Scientist: The target is the LRAT domain-containing protein from Trichomonas vaginalis.

Target sequence: MTKITGSCSNSFLRLMVTPDVYHAEILTCVPVRRPLDVPSALPKLGKVLSHSGCVCKTTKGYVLIEYMSANQVFVSKVYNFMNGMKEFDFKKYHFKLDIVEPQVPNTKVTVKEFTEKMIEFTKDKQFDTFSHNCHHARYDTMRFYGMQSDNPDAGKYNLFYQGFVDYFKKEYRI

Starting minibinder: MLEIEIKDPDGKVGLSIRVRKEGGRYYLHIVDDDDDEFELSTSSKTAMRLMIRIIILDFLTQNPDKKWKIFIRRR

In silico complex, binder last:
């Protein structure tokens, strides 16, 4: 049995926005992706494992909502974001995805409600690099609100399948 | 449990992979020569074994200037 060690005493949320932003209505949501921070000796690994989350345009500006390996959902403010897969002020979030258009939730939802749904999808499972991670949290939560994003269990994101092997061979010309 | 070290001809460790199994899950702890650390976890033995091969391959192909040797130790 895997031991869970939380940095925030029994907390599943790291809230880094003001209450007015947290309670703001989400107008659009777009998935975003970055390479993982991996040892520099392994420059391709972070592209394969990557990290993803949700950038949401709200009535009070843009926020980033993302599930992290400490089993917490982070909510932070995003400055100077442009629609689509353009880089935003967190320059590390510029990694390409197949589905990149801003999407409208199928129901009225606040940052708080979206975040609580993501926590609901993540709090009772162990973080797993392949089967339960940031990509699953992003995908499941967006899908719950009728929005599409790259499926982590399909194609190039599934490290067990031929798609990953083919991707790795292309990157290393093997 | 399982330790893998990739060493240069002078015996300096360029990459270390430690694998422990705890509660039905595998934890791979990866450390380079700058002490940058990374950990991944999975319940899948197949995923764990595949990742070890991939990490070694990534290291060897991206650091070709030395004749690396791989040392494996079990505890």
């Amino acid at each position: 049995m895997t031991k869970i060690t939380g940095s925030c005493s029994n907390s599943f949320l790291r809230l880094m926005v003001t209450p007015d932003v947290y309670h703001a209505e989400i107008l659009t949501c777009v998935p975003v992706r970055r390479p993982l921070d991996v040892p520099s000796a392994l420059p391709k690994l972070g592209k394969v494992l990557s990290h993803s989350g949700c950038v949401c345009k709200t009535t009070k500006g843009y926020v980033l909502i993302e599930y992290m390996s400490a089993n917490q959902v982070f909510v932070s403010k995003v400055y100077n974001f442009m629609n689509g897969m353009k880089e935003f002020d967190f320059k590390k979030y510029h990694f390409k995805l197949d589905i990149v258009e801003p999407q409208v939730p199928n129901t009225k939802v606040t940052v708080k409600e979206f975040t609580e749904k993501m926590i609901e999808f993540t709090k009772d499972k162990q973080f797993d690099t392949f089967s339960h991670n940031c990509h699953h949290a992003r995908y499941d939560t967006m899908r719950f609100y009728g929005m599409q994003s790259d499926n982590p269990d399909a194609g190039k994101y599934n490290l067990f399948y031929q798609g990953f092997v083919d991707y790795f061979k292309k990157e290393y010309r093997i | 449990m399982l330790e893998i070290e990739i060493k240069d001809p002078d015996g300096k460790v360029g990459l270390s992979i430690r694998v422990r199994k705890e509660g039905g899950r595998y934890y791979l702890h990866i450390v380079d020569d700058d002490d940058d650390e990374f950990e991944l976890s999975t319940s899948s033995k197949t995923a764990m074994r595949l990742m070890i091969r991939i990490i070694i391959l990534d290291f060897l192909t991206q650091n070709p200037d030395k004749k690396w040797k791989i040392f494996i130790r079990r505890r």

Every structure and binding outcome here is computed rather than measured.

Tell me whether the I30Q, I54V variant gains or loses affinity for the target.

Colleague: It loses predicted affinity. On the binder's helix, Val54 still meets target Phe164 and Phe168, with less bulk. Strand residue Gln30 rests against target Pro39, but binder Asp32 and Asp36 leave that proline. Either edit could be responsible.

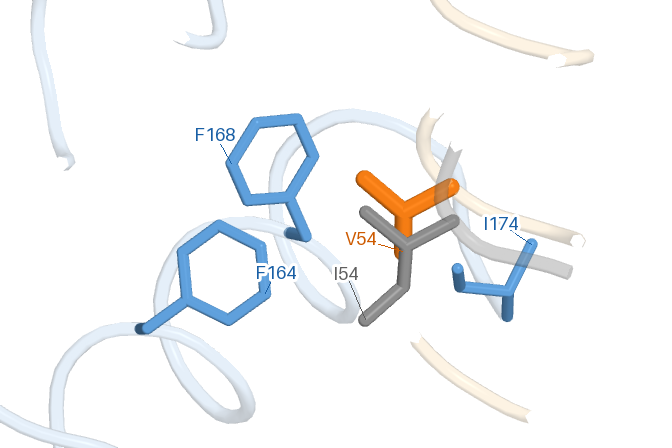
I54V beside target Phe164 and Phe168, with the old side chain gray, the new one orange and target residues blue. These views use one predicted model apiece and draw its polar contacts as dashes; the text goes by what most predictions agree on, which may be fewer bonds.

Scientist: Does G23A cost us anything in binding?

Colleague: No cost; predicted binding holds. Neither glycine nor alanine in this binder loop makes lasting target contact.

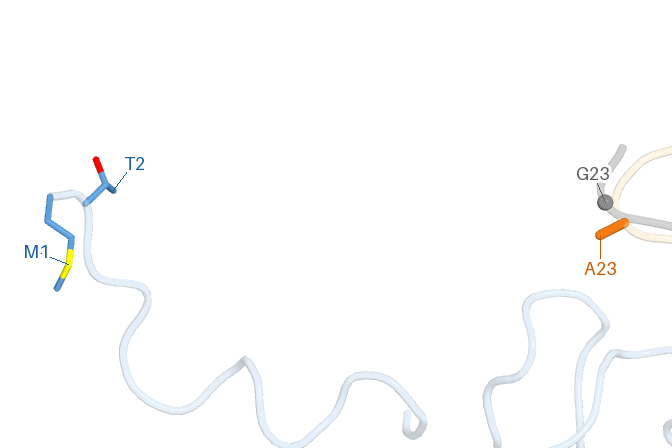
G23A with target Met1 and Thr2.

Scientist: Any binding penalty from E22S, F38L, M51R and D58E?

Colleague: Yes, a large predicted penalty, with no reliable bound arrangement to inspect. Binder Met51 originally lies against target Phe130, where a charged arginine may fit poorly, but the cause remains unresolved.

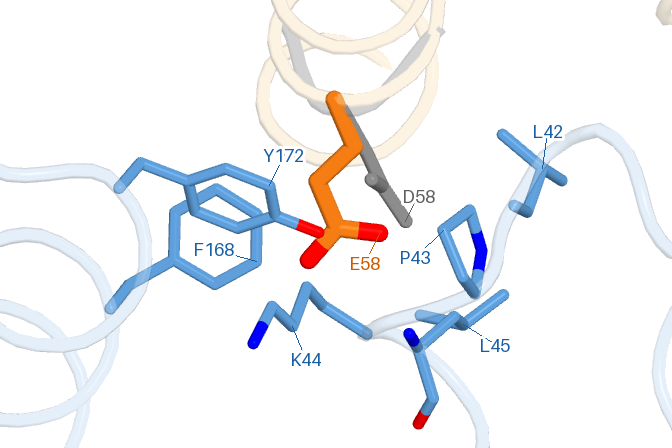
D58E laid onto the earlier design's pose, near target Lys44 and Leu45.

Scientist: So if I introduce L57Y and D58N, does binding go down?

Colleague: Yes, it's predicted to drop. The helix's Tyr57 trades contact with target Phe168 for hydrogen bonds to Tyr167 and Glu171. Asn58 loses aspartate's contact with target Lys44 and its hydrogen bond to Leu45's backbone, which may outweigh those gains.

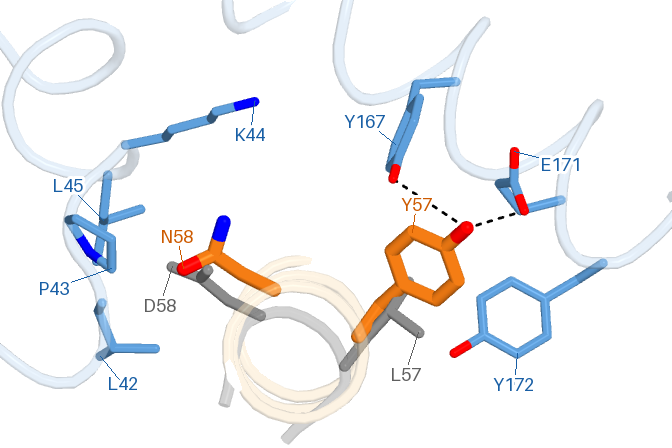
D58N and L57Y with target Lys44, Leu45, Tyr167 and Glu171.

Scientist: How's binding affected by R25K, I30L, F38L and F59I?

Colleague: It isn't, really, in the predictions. Binder Lys25 lacks arginine's salt bridge to target Asp128, Leu38 covers less than phenylalanine, and Ile59 only grazes target Ala41. Gains and losses could be cancelling. We keep the starting design.

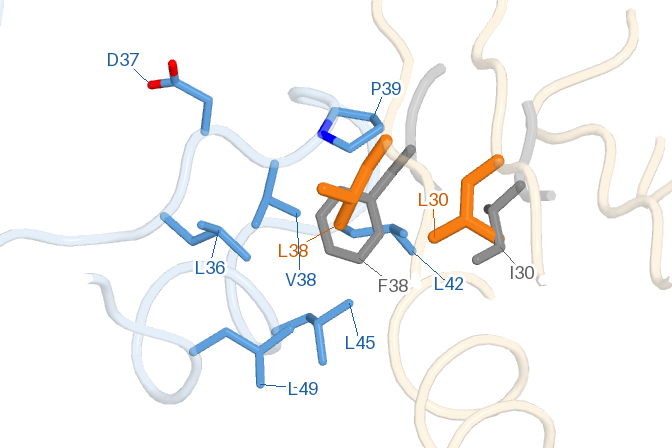
F38L and I30L with target Val38, Pro39 and Leu42.

Scientist: Tell me whether F38L alone gains or loses affinity.

Colleague: It gains predicted affinity and becomes the best design so far. This strand residue gives up target Leu36 and Leu49 while keeping Val38 and Pro39. Leucine may fit that loop more comfortably, though the contacts don't explain the gain.

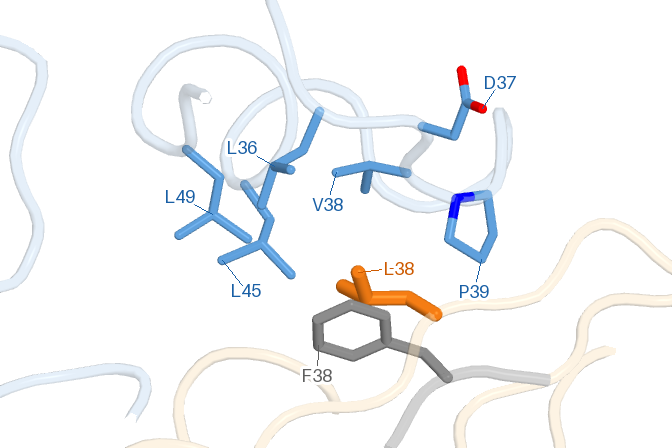
F38L with target Leu36, Val38, Pro39 and Leu49.

Scientist: Does adding D32Y and I54M cost us anything?

Colleague: Yes, much predicted binding is lost, and no dependable complex emerges. Beforehand, binder Asp32 hydrogen-bonds to target Ser40's backbone and Ile54 sits against target Phe168. Tyrosine might crowd the loop, but I can't separate the edits.

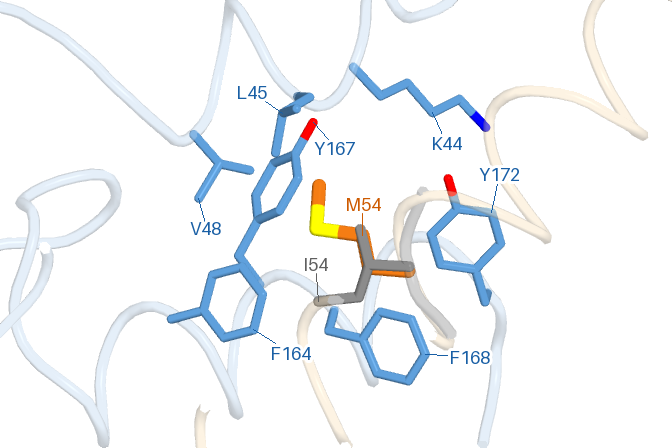
I54M with target Phe164 and Phe168.

Scientist: Any binding penalty from R25P and S41Q?

Colleague: None; it's a predicted bonus, and both carry forward. The binder's Gln41 preserves backbone pairing with target Thr129 and adds packing against Phe127, which may help. Pro25 gives up the salt bridge to target Asp128, so that bridge looks dispensable.

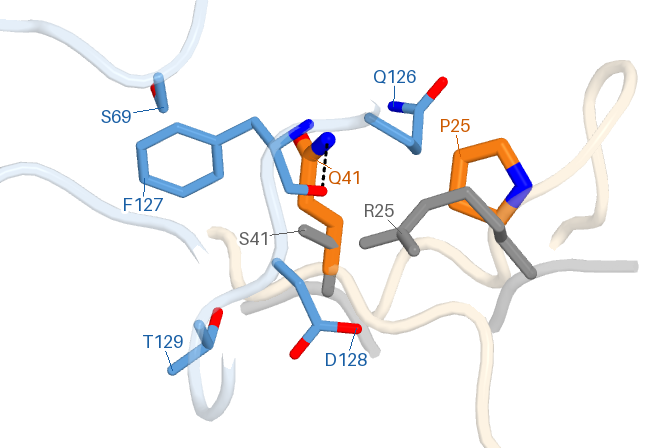
S41Q and R25P with target Gln126, Phe127, Asp128 and Thr129.

Scientist: So if I introduce L57K and D58V, does binding go down?

Colleague: Yes, modelled binding drops sharply. Lys57 abandons leucine's contacts with target Tyr172 and Ile174. Val58 cannot replace aspartate's hydrogen bonds to target Tyr172 and the backbone of Lys44 and Leu45. The helix apparently loses both nonpolar and polar anchors.

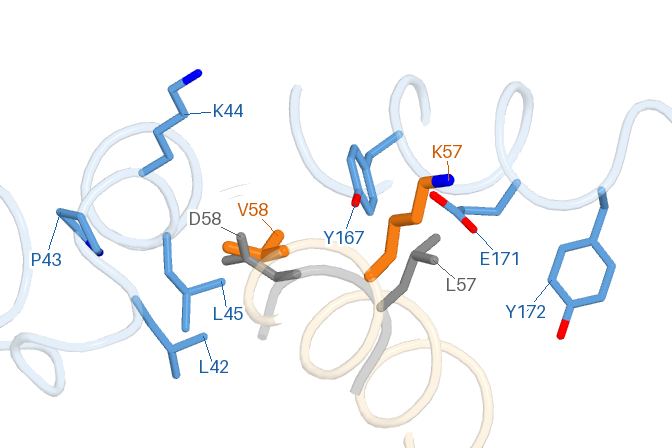
D58V and L57K with target Lys44, Leu45 and Tyr172.

Scientist: How's binding affected by D36R, L40F, A47S and F59I?

Colleague: Very negatively, by prediction. Binder Phe40 reaches target Leu49, but Ile59 pulls back from Ala41 and Leu42, Ser47 puts a hydroxyl against target Phe130, and Arg36 brings positive charge beside Pro39. Binder Asp58 also loses its bond to target Tyr172. No single culprit stands out.

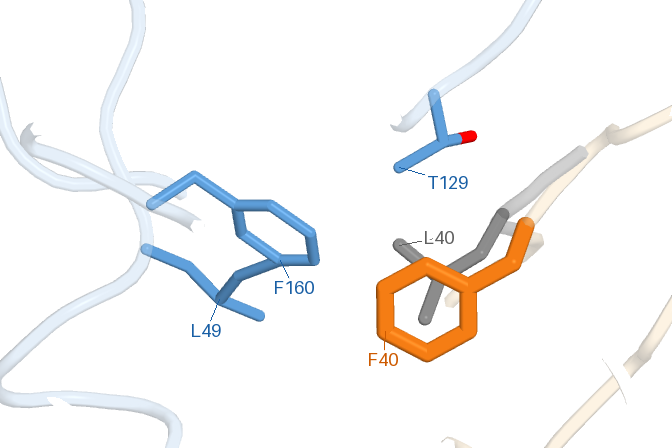
L40F with target Leu49 and Thr129.

Scientist: Tell me whether the D58A variant gains or loses affinity.

Colleague: It loses predicted affinity, and this step isolates the position. Alanine still touches target Tyr172 but forfeits the hydrogen bonds. Aspartate's carboxylate probably suits the backbone NH groups of target Lys44 and Leu45, at the start of a helix.

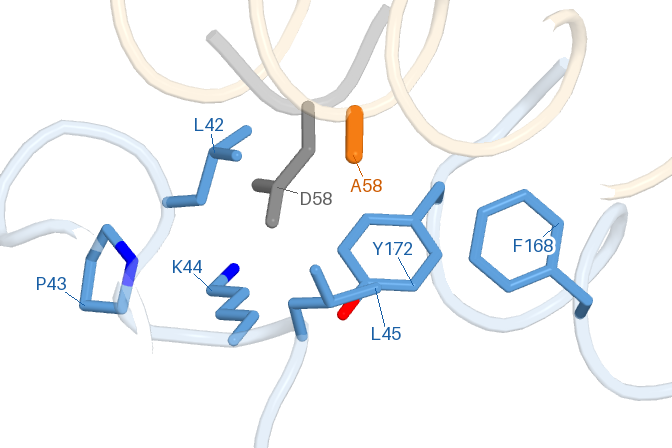
D58A with target Lys44, Leu45 and Tyr172.

Scientist: Do A47V and I55V cost us anything?

Colleague: No cost; computed binding holds, and the best design so far stays. On the helix, Val47 meets target Phe130 as alanine does, while Val55 keeps target Leu42 but loses Leu45. These modest nonpolar swaps seem tolerable together.

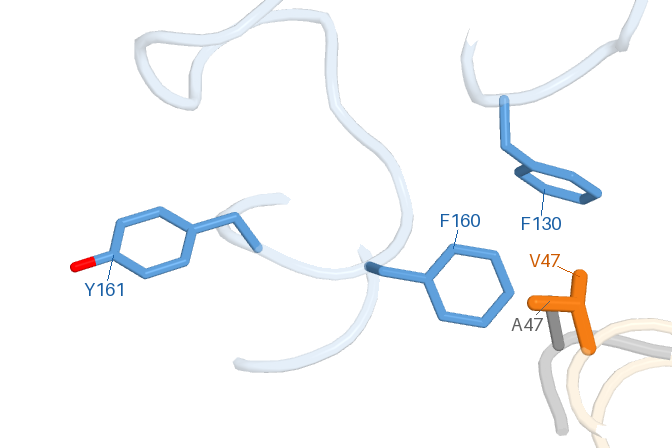
A47V with target Phe130 and Tyr161.

Scientist: Any binding penalty from L38Q and I54F?

Colleague: Yes, a heavy predicted penalty. Binder Gln38 gains a hydrogen bond to target Asp37's backbone, and Phe54 shifts from target Phe168 toward Lys44, Leu45 and Val48. Binder Asp58 loses its bond to target Tyr172, so the ring may be displacing the helix, though glutamine could also hurt.

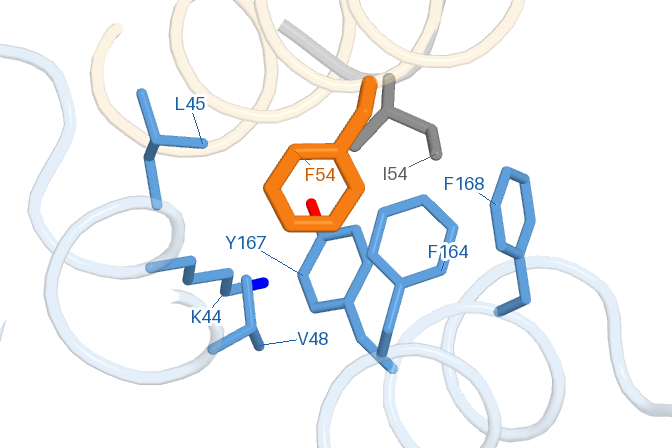
I54F with target Leu45, Val48, Phe164 and Tyr167.

Scientist: So if I introduce P25M and L50F, does binding go down?

Colleague: No, it's predicted to go up, and we keep both. Binder Leu50 only brushes target Val165, whereas Phe50 nestles against Phe164, Val165 and Phe168. Filling that aromatic patch is the likelier explanation, since Met25 simply retains proline's contact with target Gln126.

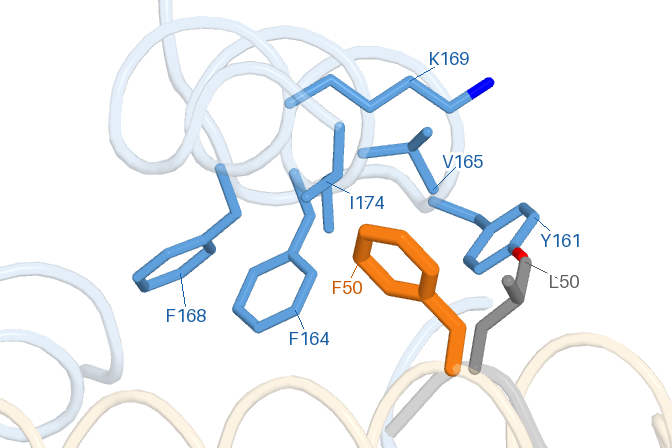
L50F with target Phe164, Val165 and Phe168.

Scientist: How's binding affected by N63Q?

Colleague: Hardly at all in the model, so Asn63 stays. This binder loop residue loses its hydrogen bond to target Ala41's backbone, which apparently contributes little.

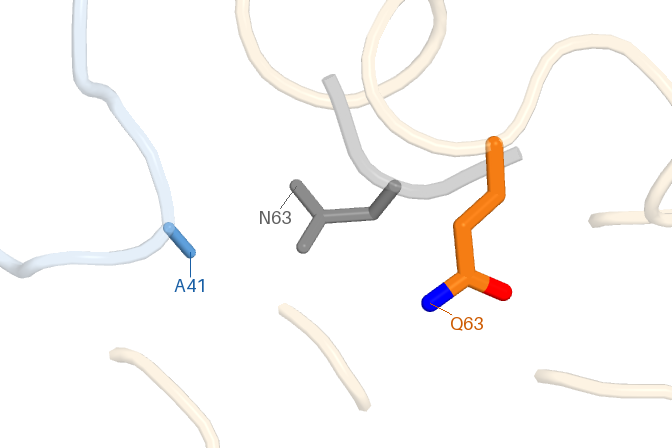
N63Q with target Ala41.

Scientist: Tell me whether the D32L, F50M variant gains or loses affinity.

Colleague: It loses a lot of predicted affinity. Binder Leu32 adds contact with target Ala41 and Leu42, but Met50 keeps only Val165, losing Phe164 and Phe168. That suggests the ring matters, although removing Asp32 may contribute.

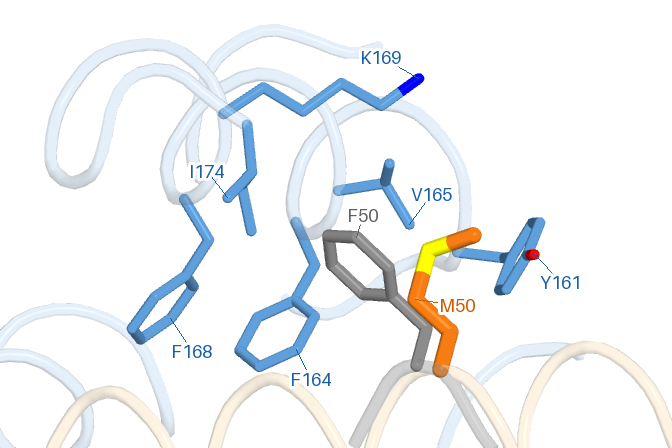
F50M with target Phe164, Val165 and Phe168.

Scientist: Do D36E, E37L, Q41F and M51L cost us anything?

Colleague: No, they gain predicted binding, and all carry forward. The binder's longer Glu36 hydrogen-bonds to target Ser40. Phe41 exchanges a hydrogen bond to target Phe127 for packing across Ser69 and Phe127, retaining the Thr129 pairing. Leu51 preserves methionine's contacts with target Phe130 and Phe164, while Leu37 remains peripheral. Glu36 and Phe41 are plausible contributors, but neither is isolated.

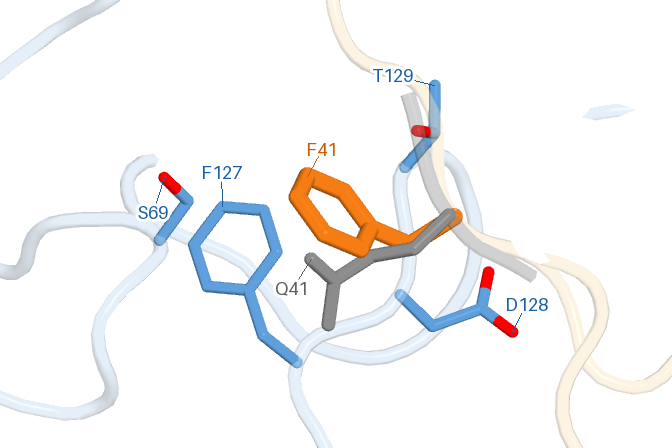
Q41F with target Ser69, Phe127 and Thr129.

Scientist: Any binding penalty from E36Q, L38E, F50Y and R53I?

Colleague: Yes, a steep predicted penalty. Binder Gln36 loses the bonds to target Ser40, and Glu38 puts negative charge near target Asp37. Tyr50 retains only target Phe164, while Ile53 moves from target Ile174 to Phe168. Repulsion and poorer packing could both contribute.

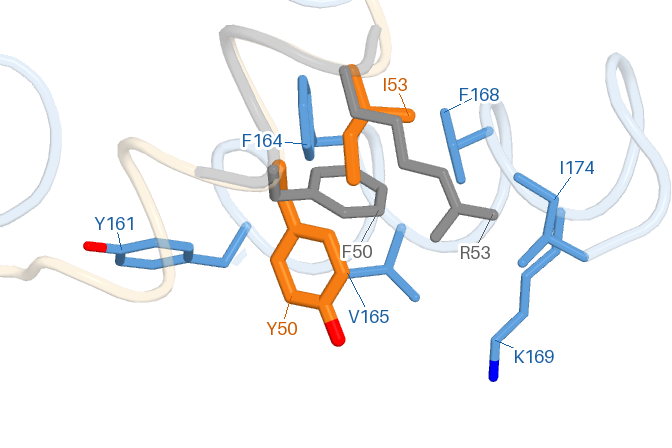
F50Y and R53I with target Phe164, Val165, Phe168 and Ile174.

Scientist: Which design is best overall?

Colleague: The one carrying P25M, D36E, E37L, F38L, S41F, L50F and M51L relative to the start, with far better predicted binding.

Final sequence: MLEIEIKDPDGKVGLSIRVRKEGGMYYLHIVDDDDELLELFTSSKTAMRFLIRIIILDFLTQNPDKKWKIFIRRR

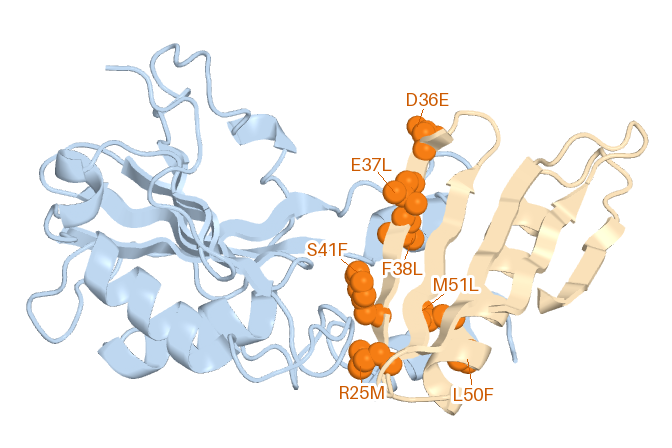
The whole final complex, target pale blue and binder pale orange, with side chains that differ from the start as orange spheres.

Scientist: What does this target want from a binder?

Colleague: The predictions favor a nonpolar helix face, with Phe50, Leu51 and Ile54 against the target's Phe130, Phe164 and Phe168, and Leu57 against Tyr172. Alongside, binder Asp58 hydrogen-bonds to the backbone of target Lys44 and Leu45, and Phe59 covers Ala41 and Leu42.

On the binder's strand, they favor Leu38 against target Val38 and Pro39, Glu36 reaching Ser40, and Phe41 lying on Phe127 while its backbone pairs with Thr129. Binder positions 23, 25 and 63 appear more forgiving.

They disfavor replacing Asp58, putting polar residues at binder position 38, or swapping out Asp32, Phe50 or Ile54. Only the preferences for Leu38 over phenylalanine and Asp58 over alanine come from single edits; the other preferences are inferred from combined edits and contacts.